A glutamate on the face of a short helix marks the center of this site, with an aspartate beside it, a nonpolar patch of alanine and leucine a turn further along, and a tyrosine and arginines nearby. The target is a cyclic-phosphate processing Receiver domain-containing protein, possibly just one domain of it, and the binder is a nanobody of 122 residues.

Target sequence: MKIYLDDERQTPPGWIRTYWPDEVIALLEAGGVEQISLDHDLGDDARGTGYDVILWIEEAVALQGFCPPQIHIHSANASAVEKMRAGVQAINRLARDNGCRQPTDNRGH

Starting nanobody: EVQLVESGGGVVQPGGSLRLSCAASGFTFSRSIMYWYRQAAGIERELIASIMPDGDADYVDSVKGRFTISRDNSENTMYLQMNSLRAEDTGLYYCAAIIRYPSDPRRASIYWGQGTLVTVSS

Computed backbone of the complex, before any changes:
Amino acid sequence: MKIYLDDERQTPPGWIRTYWPDEVIALLEAGGVEQISLDHDLGDDARGTGYDVILWIEEAVALQGFCPPQIHIHSANASAVEKMRAGVQAINRLARDNGCRQPTDNRGH
Amino acid sequence: EVQLVESGGGVVQPGGSLRLSCAASGFTFSRSIMYWYRQAAGIERELIASIMPDGDADYVDSVKGRFTISRDNSENTMYLQMNSLRAEDTGLYYCAAIIRYPSDPRRASIYWGQGTLVTVSS
């Protein structure tokens, strides 16, 4: 399944809408998540941001051998995107140590 | 305390219809995101539809246009209307809910029903 985290934008066809990081995390724990697309700013930073999802995935990969989904970032917040991209790079490096398959389009499809 | 009880499964011919129900108790149904999942034999459970507290719904591509999720918050019940059923729709159908912790609303867990069996056979 494909999960879309955003509080404003229209959900793309075939994606499942979420509003808050805890909802994405609950679905990740349930399994079967192939892709996620994360906004950062969700309307209340004290409630959470898209970065919270990346932090949770990084910890799960590092400590529990979790195999991450393909992670896209669709935020317009340039400084947040840089931080989130660095987090995604760390996740991908850690996932290789777990023997997880890389969910990228450049695998010669 | 949290209970999700599915019903309405059965045997149906290809092209047929079924309506599933999920009776919910032990939580604030009207504030929870609800889901339908299905599981074919030997495969992991897959989410097929979601419905927000306000009734806004999303579907995976394989069921979009054939299945309709709905909810009745006054009856604490979610539904799945399944039309134009196919052999690949055969499986165990689960109701699920994301329920937030009362002490920390930034934390949530997913809760599952026991499932209702749908068999589409020619």

All structures and binding outcomes here are computational estimates, and none has been measured. Residues are numbered sequentially along each chain, with no antibody numbering scheme.

At the start, the nanobody's Ile33, Ile98 and Arg100 gather around that glutamate, target Glu23, and Arg100 forms salt bridges to both it and Asp22. Binder Tyr35, Ile110 and Trp112 cover the helix at Leu27 and Ala30. CDR2 runs along the target from Ile16 to Tyr19, while framework residues Tyr37 and Leu47 meet target Met1. Each design is compared with the best one so far, called the incumbent.

## Design 1: D58S

What happens when D58S trades a CDR2 aspartate for a small, neutral serine? The design is predicted to bind worse, and the starting nanobody remains the incumbent.

Like the aspartate, Ser58 rests against target Ile16 and hydrogen bonds to the backbone of Arg17. The only contact lost lies elsewhere, between binder Ile98 and target Leu27. Removing a negative charge near Arg17 might matter, but the local contacts do not explain the result.

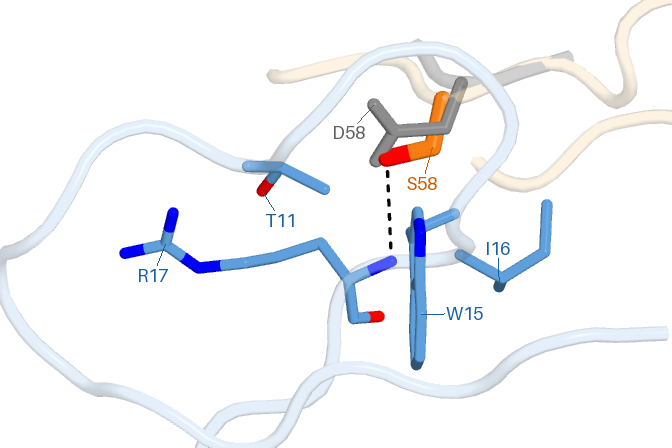
The D58S swap, with the old side chain in gray, the new one in orange, and target Thr11, Trp15, Ile16 and Arg17 in blue. These views use one predicted model apiece and draw its polar contacts as dashes; the discussion ignores those that don't recur across predictions.

## Design 2: S50Y, Y59V, P105Q

How does the nanobody fare with S50Y and Y59V in CDR2 and P105Q in CDR3? Predicted binding is about the same, and none of the swaps is kept.

Ser50 only grazes target Ile16, whereas the larger Tyr50 lies against both Ile16 and Arg17. Val59 gives up the tyrosine's faint contact with target Gly14 and Ile16, and Gln105, like the proline, just brushes target Asp22 and Arg47. Meanwhile binder Asp58 loses its hold on Ile16 and the Arg17 backbone, and binder Trp112 leaves Ala30. Gains and losses may simply cancel.

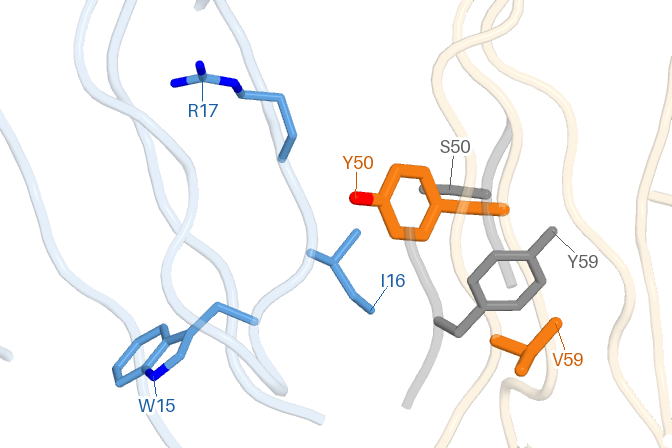
S50Y and Y59V beside target Trp15, Ile16 and Arg17.

## Design 3: I98L

Does it matter if I98L replaces a CDR3 isoleucine with its isomer, leucine? The predicted effect is large and positive, so this design becomes the incumbent.

Ile98 touches Glu23, Ala26 and Leu27 on the target helix, and Leu98 keeps only Glu23. Binder Ile110 now reaches Ala26, while binder Ala108 parts from Asp22. These contacts do not account for so large a gain. Leucine branches further from the backbone than isoleucine, which may let CDR3 settle against the helix with less strain.

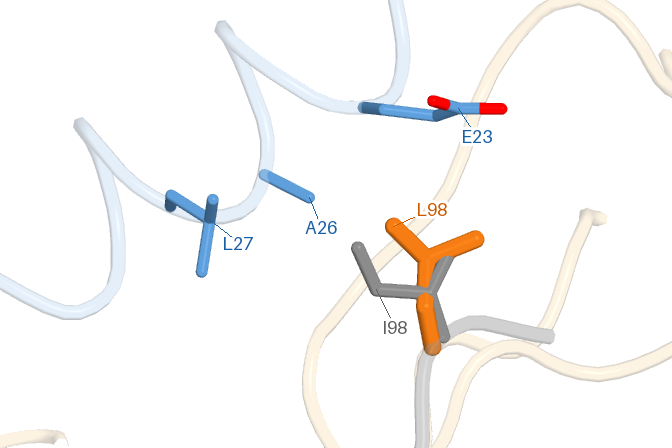
I98L with target Glu23, Ala26 and Leu27.

## Design 4: R31G

What follows when R31G strips a long, positive side chain from CDR1? The calculation shows no real preference, and Arg31 stays.

Neither arginine nor glycine makes a lasting contact with the target here. That probably explains why such a drastic change in chemistry counts for so little.

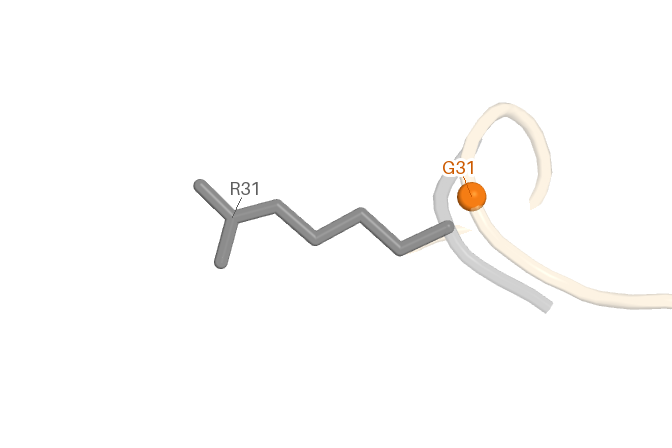
The R31G swap, with no target residue near enough to be drawn.

## Design 5: M52F

How does an aromatic ring in CDR2, introduced by M52F, compare with methionine? The two are about level in predicted binding, so the incumbent stands.

In the incumbent, Met52 leans on target Arg17. Phe52 keeps that contact and adds target Tyr19. A flat ring is a reasonable partner for both arginine and tyrosine, but the extra contact brings no clear benefit in this setting.

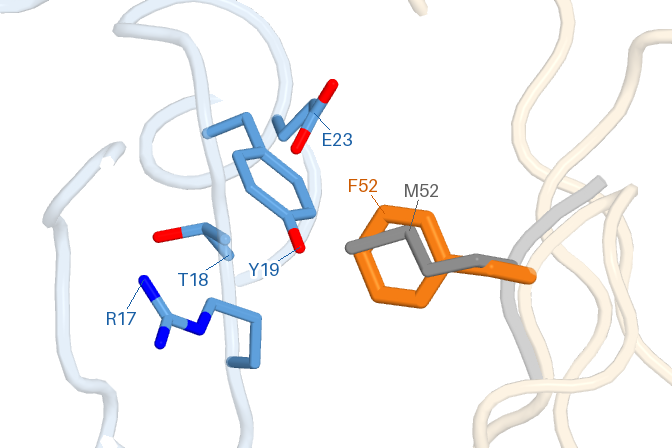
M52F next to target Arg17, Thr18, Tyr19 and Glu23.

## Design 6: Y35W

What does Y35W do by enlarging a CDR1 tyrosine to tryptophan? It is strongly disfavored by the calculation, and the incumbent keeps Tyr35.

The tyrosine sits against target Leu27. Tryptophan touches both Leu27 and Met1, but the nanobody shifts on the target. Binder Tyr37 gains Ala30, while binder Ile33 comes away from Glu23, and binder Leu47 and Asp58 both lose Ile16. The bigger ring seems unable to fit among its present neighbors without displacing other parts of the interface.

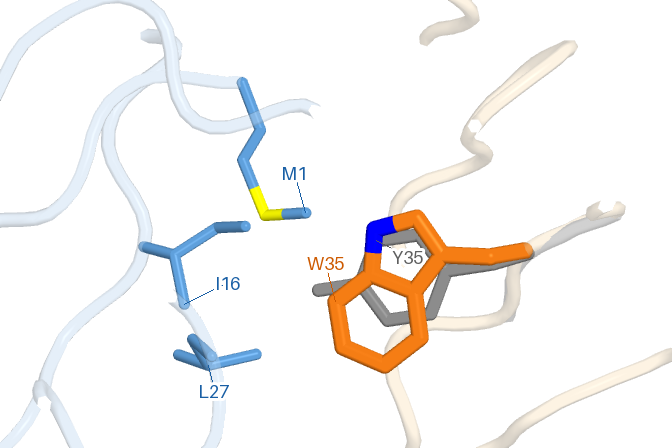
Y35W with target Met1, Ile16 and Leu27, the old binder overlaid on the new pose.

## Design 7: Y35A

And if Y35A cuts the same side chain down to a methyl group? The result is a far poorer predicted binder, and the swap is dropped.

The alanine variant cannot be placed reliably on the target, so its contacts are unknown. A likely reason is that alanine is too short to cover target Leu27 as the tyrosine ring does, leaving a gap over the nonpolar part of the helix.

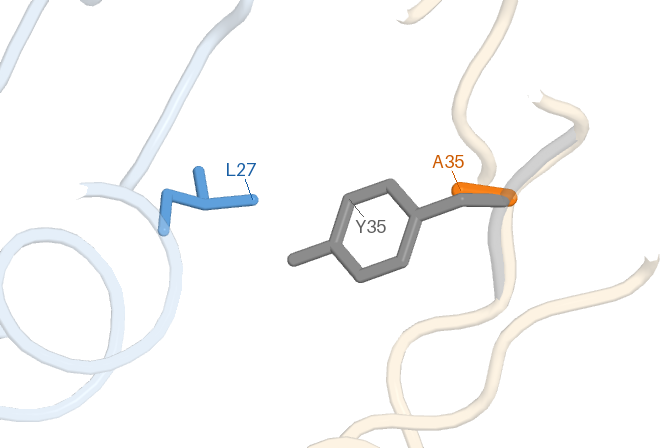
Y35A near target Leu27, with the variant laid onto the earlier design's pose.

## Design 8: M52F, A57T, I99L

What comes of combining M52F with A57T in CDR2 and I99L in CDR3? The predicted effect is neutral, and the incumbent is unchanged.

Phe52 again adds target Tyr19 to the Arg17 contact that methionine makes. Binder positions 57 and 99 have no persistent target partner before or after. A hydrogen bond appears between framework Glu44 and the backbone of target Gly32, yet the outcome matches that of M52F alone.

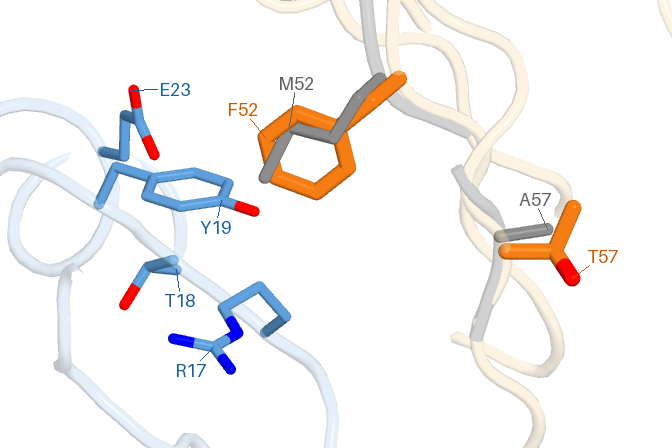
M52F and A57T, shown with target Arg17, Thr18, Tyr19 and Glu23.

## Design 9: I33V

How much does one carbon matter when I33V shortens a CDR1 isoleucine? The predicted effect is negative, and Ile33 is retained.

Isoleucine reaches the side chain of target Glu23, whereas valine has no stable target contact in this design. Although glutamate ends in a charge, its stem offers nonpolar surface. The shorter side chain probably leaves some of that surface uncovered, with nothing else moving in.

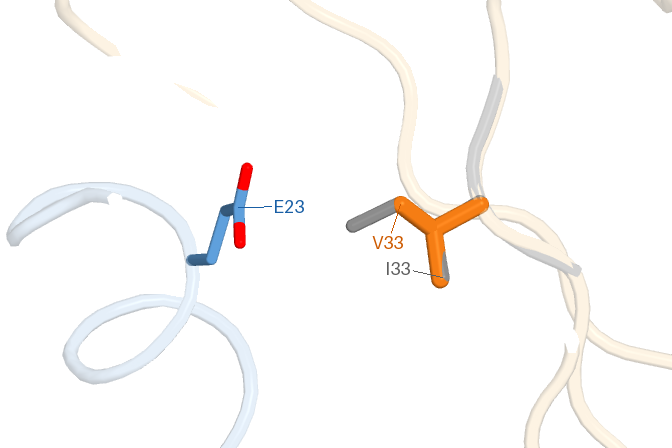
I33V beside target Glu23.

## Design 10: D56S

What is the effect of D56S, which removes a negative charge from CDR2? The design is predicted to bind about as well as the incumbent, and Asp56 stays.

Neither the aspartate nor the serine engages the target consistently in this pose, so there appears to be little to gain or lose.

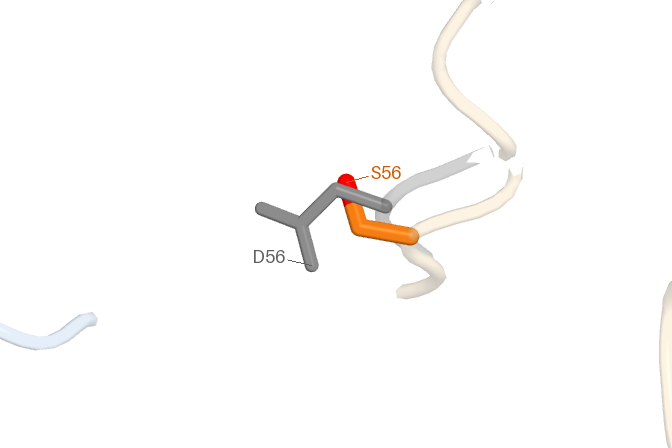
The D56S swap, with no target residue within drawing range.

## Design 11: I33V, Y35W, M52F

What happens when I33V and Y35W in CDR1 arrive together with M52F in CDR2? The combination is predicted to bind better and becomes the incumbent, with Leu98 carried along.

Val33 now holds the contact with target Glu23 that isoleucine made. Trp35 covers target Ala26 as well as Leu27, without the Met1 contact it makes as a lone swap. Where methionine met only target Arg17, Phe52 spreads across Arg17, Thr18, Tyr19 and Glu23.

Other binder residues adjust. Asp56 gains a hydrogen bond to target Tyr19, Tyr37 reaches target Ala30, and Asp58 moves its packing from target Ile16 to Arg17. Binder Arg106 and Ile110 lose Arg47 and Ala26, respectively.

Taken singly, I33V is disfavored, Y35W is strongly disfavored and M52F is neutral, so their effects clearly do not add. One reading is that the smaller valine makes room for the larger rings, which in turn fill the space it leaves. No pair is tested alone, so the credit belongs to the set.

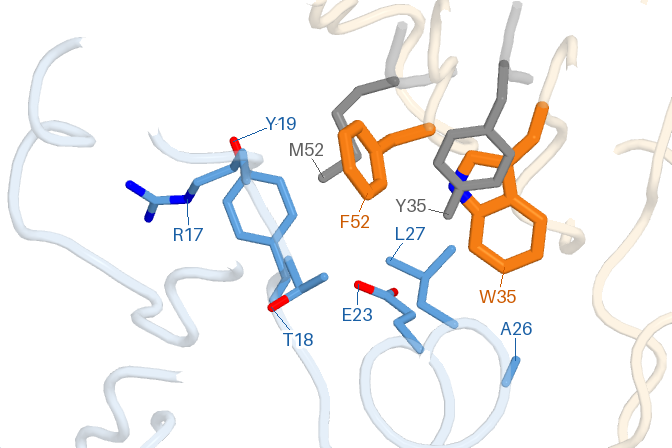
M52F and Y35W with target Arg17, Thr18, Tyr19, Glu23, Ala26 and Leu27.

## Design 12: A57T

Does A57T, which adds a hydroxyl and a branch in CDR2, make a difference to this incumbent? Predicted binding hardly moves, and the swap is left out.

Its neighbors Asp56 and Asp58 both hydrogen bond to the target, but position 57 finds no regular partner as either alanine or threonine. Its side chain presumably points away from the interface.

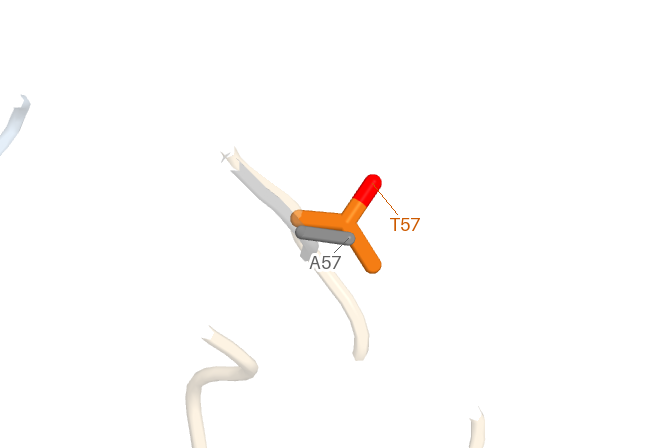
The A57T swap, with no target residue close enough to appear.

## Design 13: P53E

What if P53E puts a flexible, acidic glutamate in place of a CDR2 proline? The calculation favors it, and Glu53 is carried forward in the new incumbent.

Proline has no settled contact with the target, while glutamate forms a salt bridge with target Arg47. Binder Pro105 also comes to rest on target Arg47, Gly48 and Asp52, although binder Tyr37 loses Ala30. The new carboxylate lies near the like charge of target Glu23. The salt bridge and the added CDR3 packing plausibly outweigh that repulsion, and freeing the backbone from proline may also contribute.

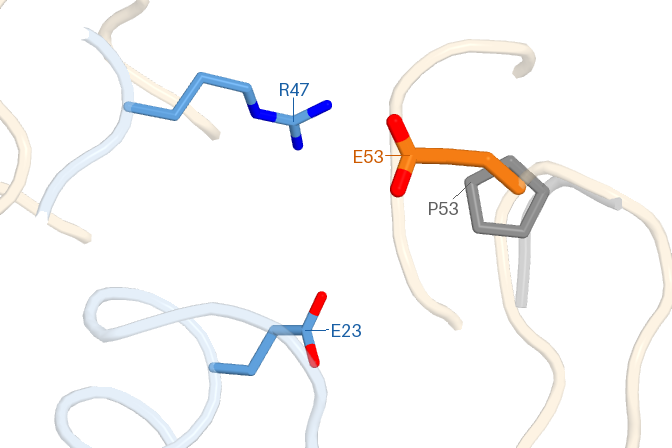
P53E with target Glu23 and Arg47.

## Design 14: F52Y, R100I, P105L

How do F52Y in CDR2 and R100I and P105L in CDR3 act together? This design is predicted to bind far worse, and all three swaps are discarded.

No dependable pose emerges, so only the old contacts offer clues. Isoleucine cannot replace the salt bridges from Arg100 to target Asp22 and Glu23. Tyrosine adds a hydroxyl to a ring already surrounded by target Arg17, Thr18, Tyr19 and Glu23, and leucine replaces a rigid proline seated on target Arg47, Gly48 and Asp52. The lost charge is a natural suspect, but any of these changes could contribute.

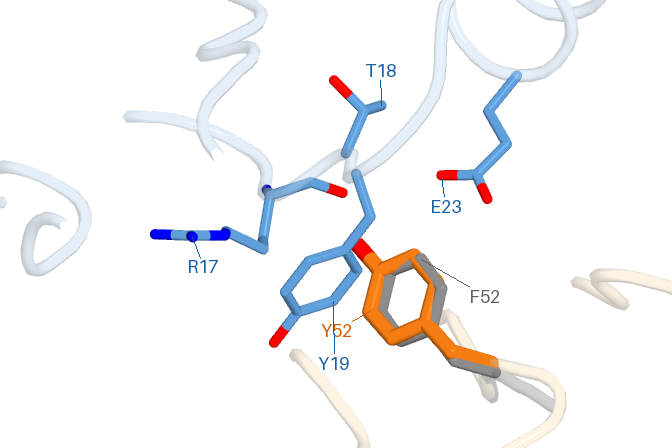
F52Y with target Arg17, Thr18, Tyr19 and Glu23, the variant placed on the earlier design's pose.

## Design 15: R100K, P102T, S109D

What results from making R100K, P102T and S109D, all in CDR3? The design is a poorer predicted binder, so the incumbent holds.

Lys100 keeps the positive charge but loses arginine's salt bridges to target Asp22 and Glu23, while staying near the like charge of target Arg47. Arginine's broad guanidinium group may span the acidic pair in a way that lysine's amine cannot. Thr102 loses the proline's slight touch on target Ala46, and position 109 stays out of contact.

Elsewhere, binder Pro105 slips off Arg47 and Gly48, binder Glu53 is no longer close to Glu23, and binder Tyr37 and Val60 gain Leu27 and Ile16, respectively. With three swaps at once, the decline cannot be assigned to lysine alone.

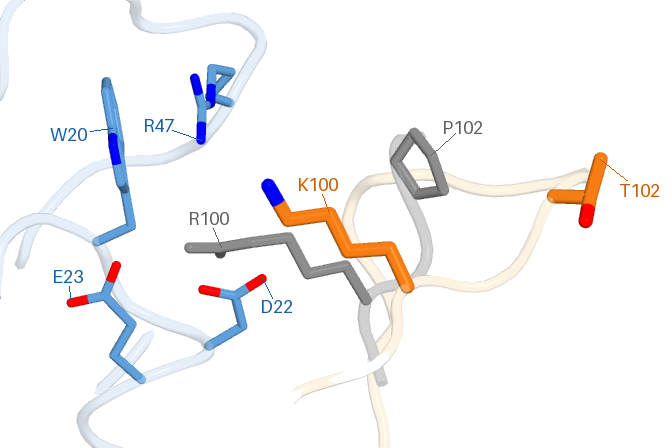
R100K and P102T near target Trp20, Asp22, Glu23 and Arg47.

## Design 16: W35V

How does the interface respond when W35V exchanges the CDR1 tryptophan for a small, branched valine? The predicted effect is strongly negative, and Trp35 stays.

Tryptophan covers target Ala26 and Leu27. Valine touches target Met1 instead, and the nanobody adopts a different pose. Together with the alanine result, this suggests that position 35 needs the breadth of an aromatic ring, and that being nonpolar is not enough.

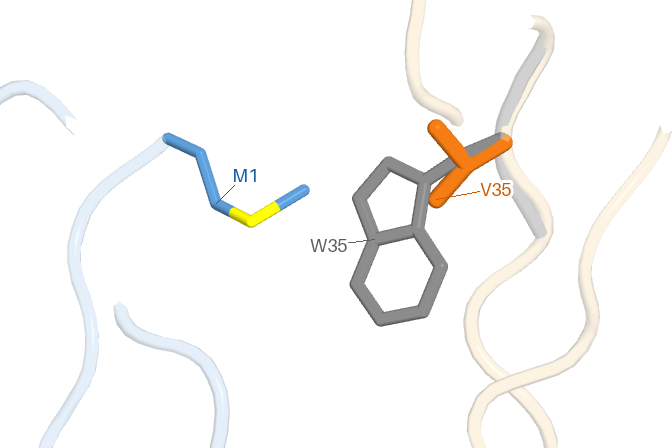
W35V with target Met1, the old binder superimposed on the new pose.

## What the predictions favor

The best design overall is design 13, which carries I33V, Y35W, M52F, P53E and I98L. It is predicted to bind far better than the starting nanobody, and its interface is modelled with confidence.

Final nanobody: EVQLVESGGGVVQPGGSLRLSCAASGFTFSRSVMWWYRQAAGIERELIASIFEDGDADYVDSVKGRFTISRDNSENTMYLQMNSLRAEDTGLYYCAALIRYPSDPRRASIYWGQGTLVTVSS

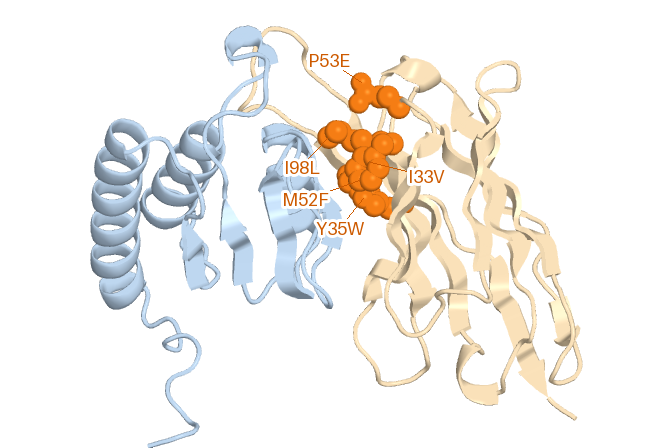
The whole final complex, with the target in pale blue, the binder in pale orange and the side chains that differ from the start as orange spheres.

Over the target helix, the predictions favor closely fitted nonpolar side chains. Binder position 98, against target Asp22 and Glu23, does much better as leucine than as isoleucine. Position 35 calls for an aromatic ring over target Leu27. Tryptophan is favored there only in the company of Val33 and Phe52, with the phenylalanine lying across target Arg17, Thr18, Tyr19 and Glu23.

Around that core, they favor complementary charges: an arginine at binder position 100 facing target Asp22 and Glu23, and a glutamate at 53 facing target Arg47. Aspartate is preferred to serine at 58, beside target Arg17. Binder Pro105 rests on the target around Gly48, though the evidence for it and for Arg100 comes only from combined swaps.

The predictions argue against a small side chain at 35, against I33V or Y35W alone, and against changes that give up the salt bridges at 100. Swaps at binder positions 31, 56, 57 and 99, made where neither the old nor the new side chain reaches the target, offer little predicted gain.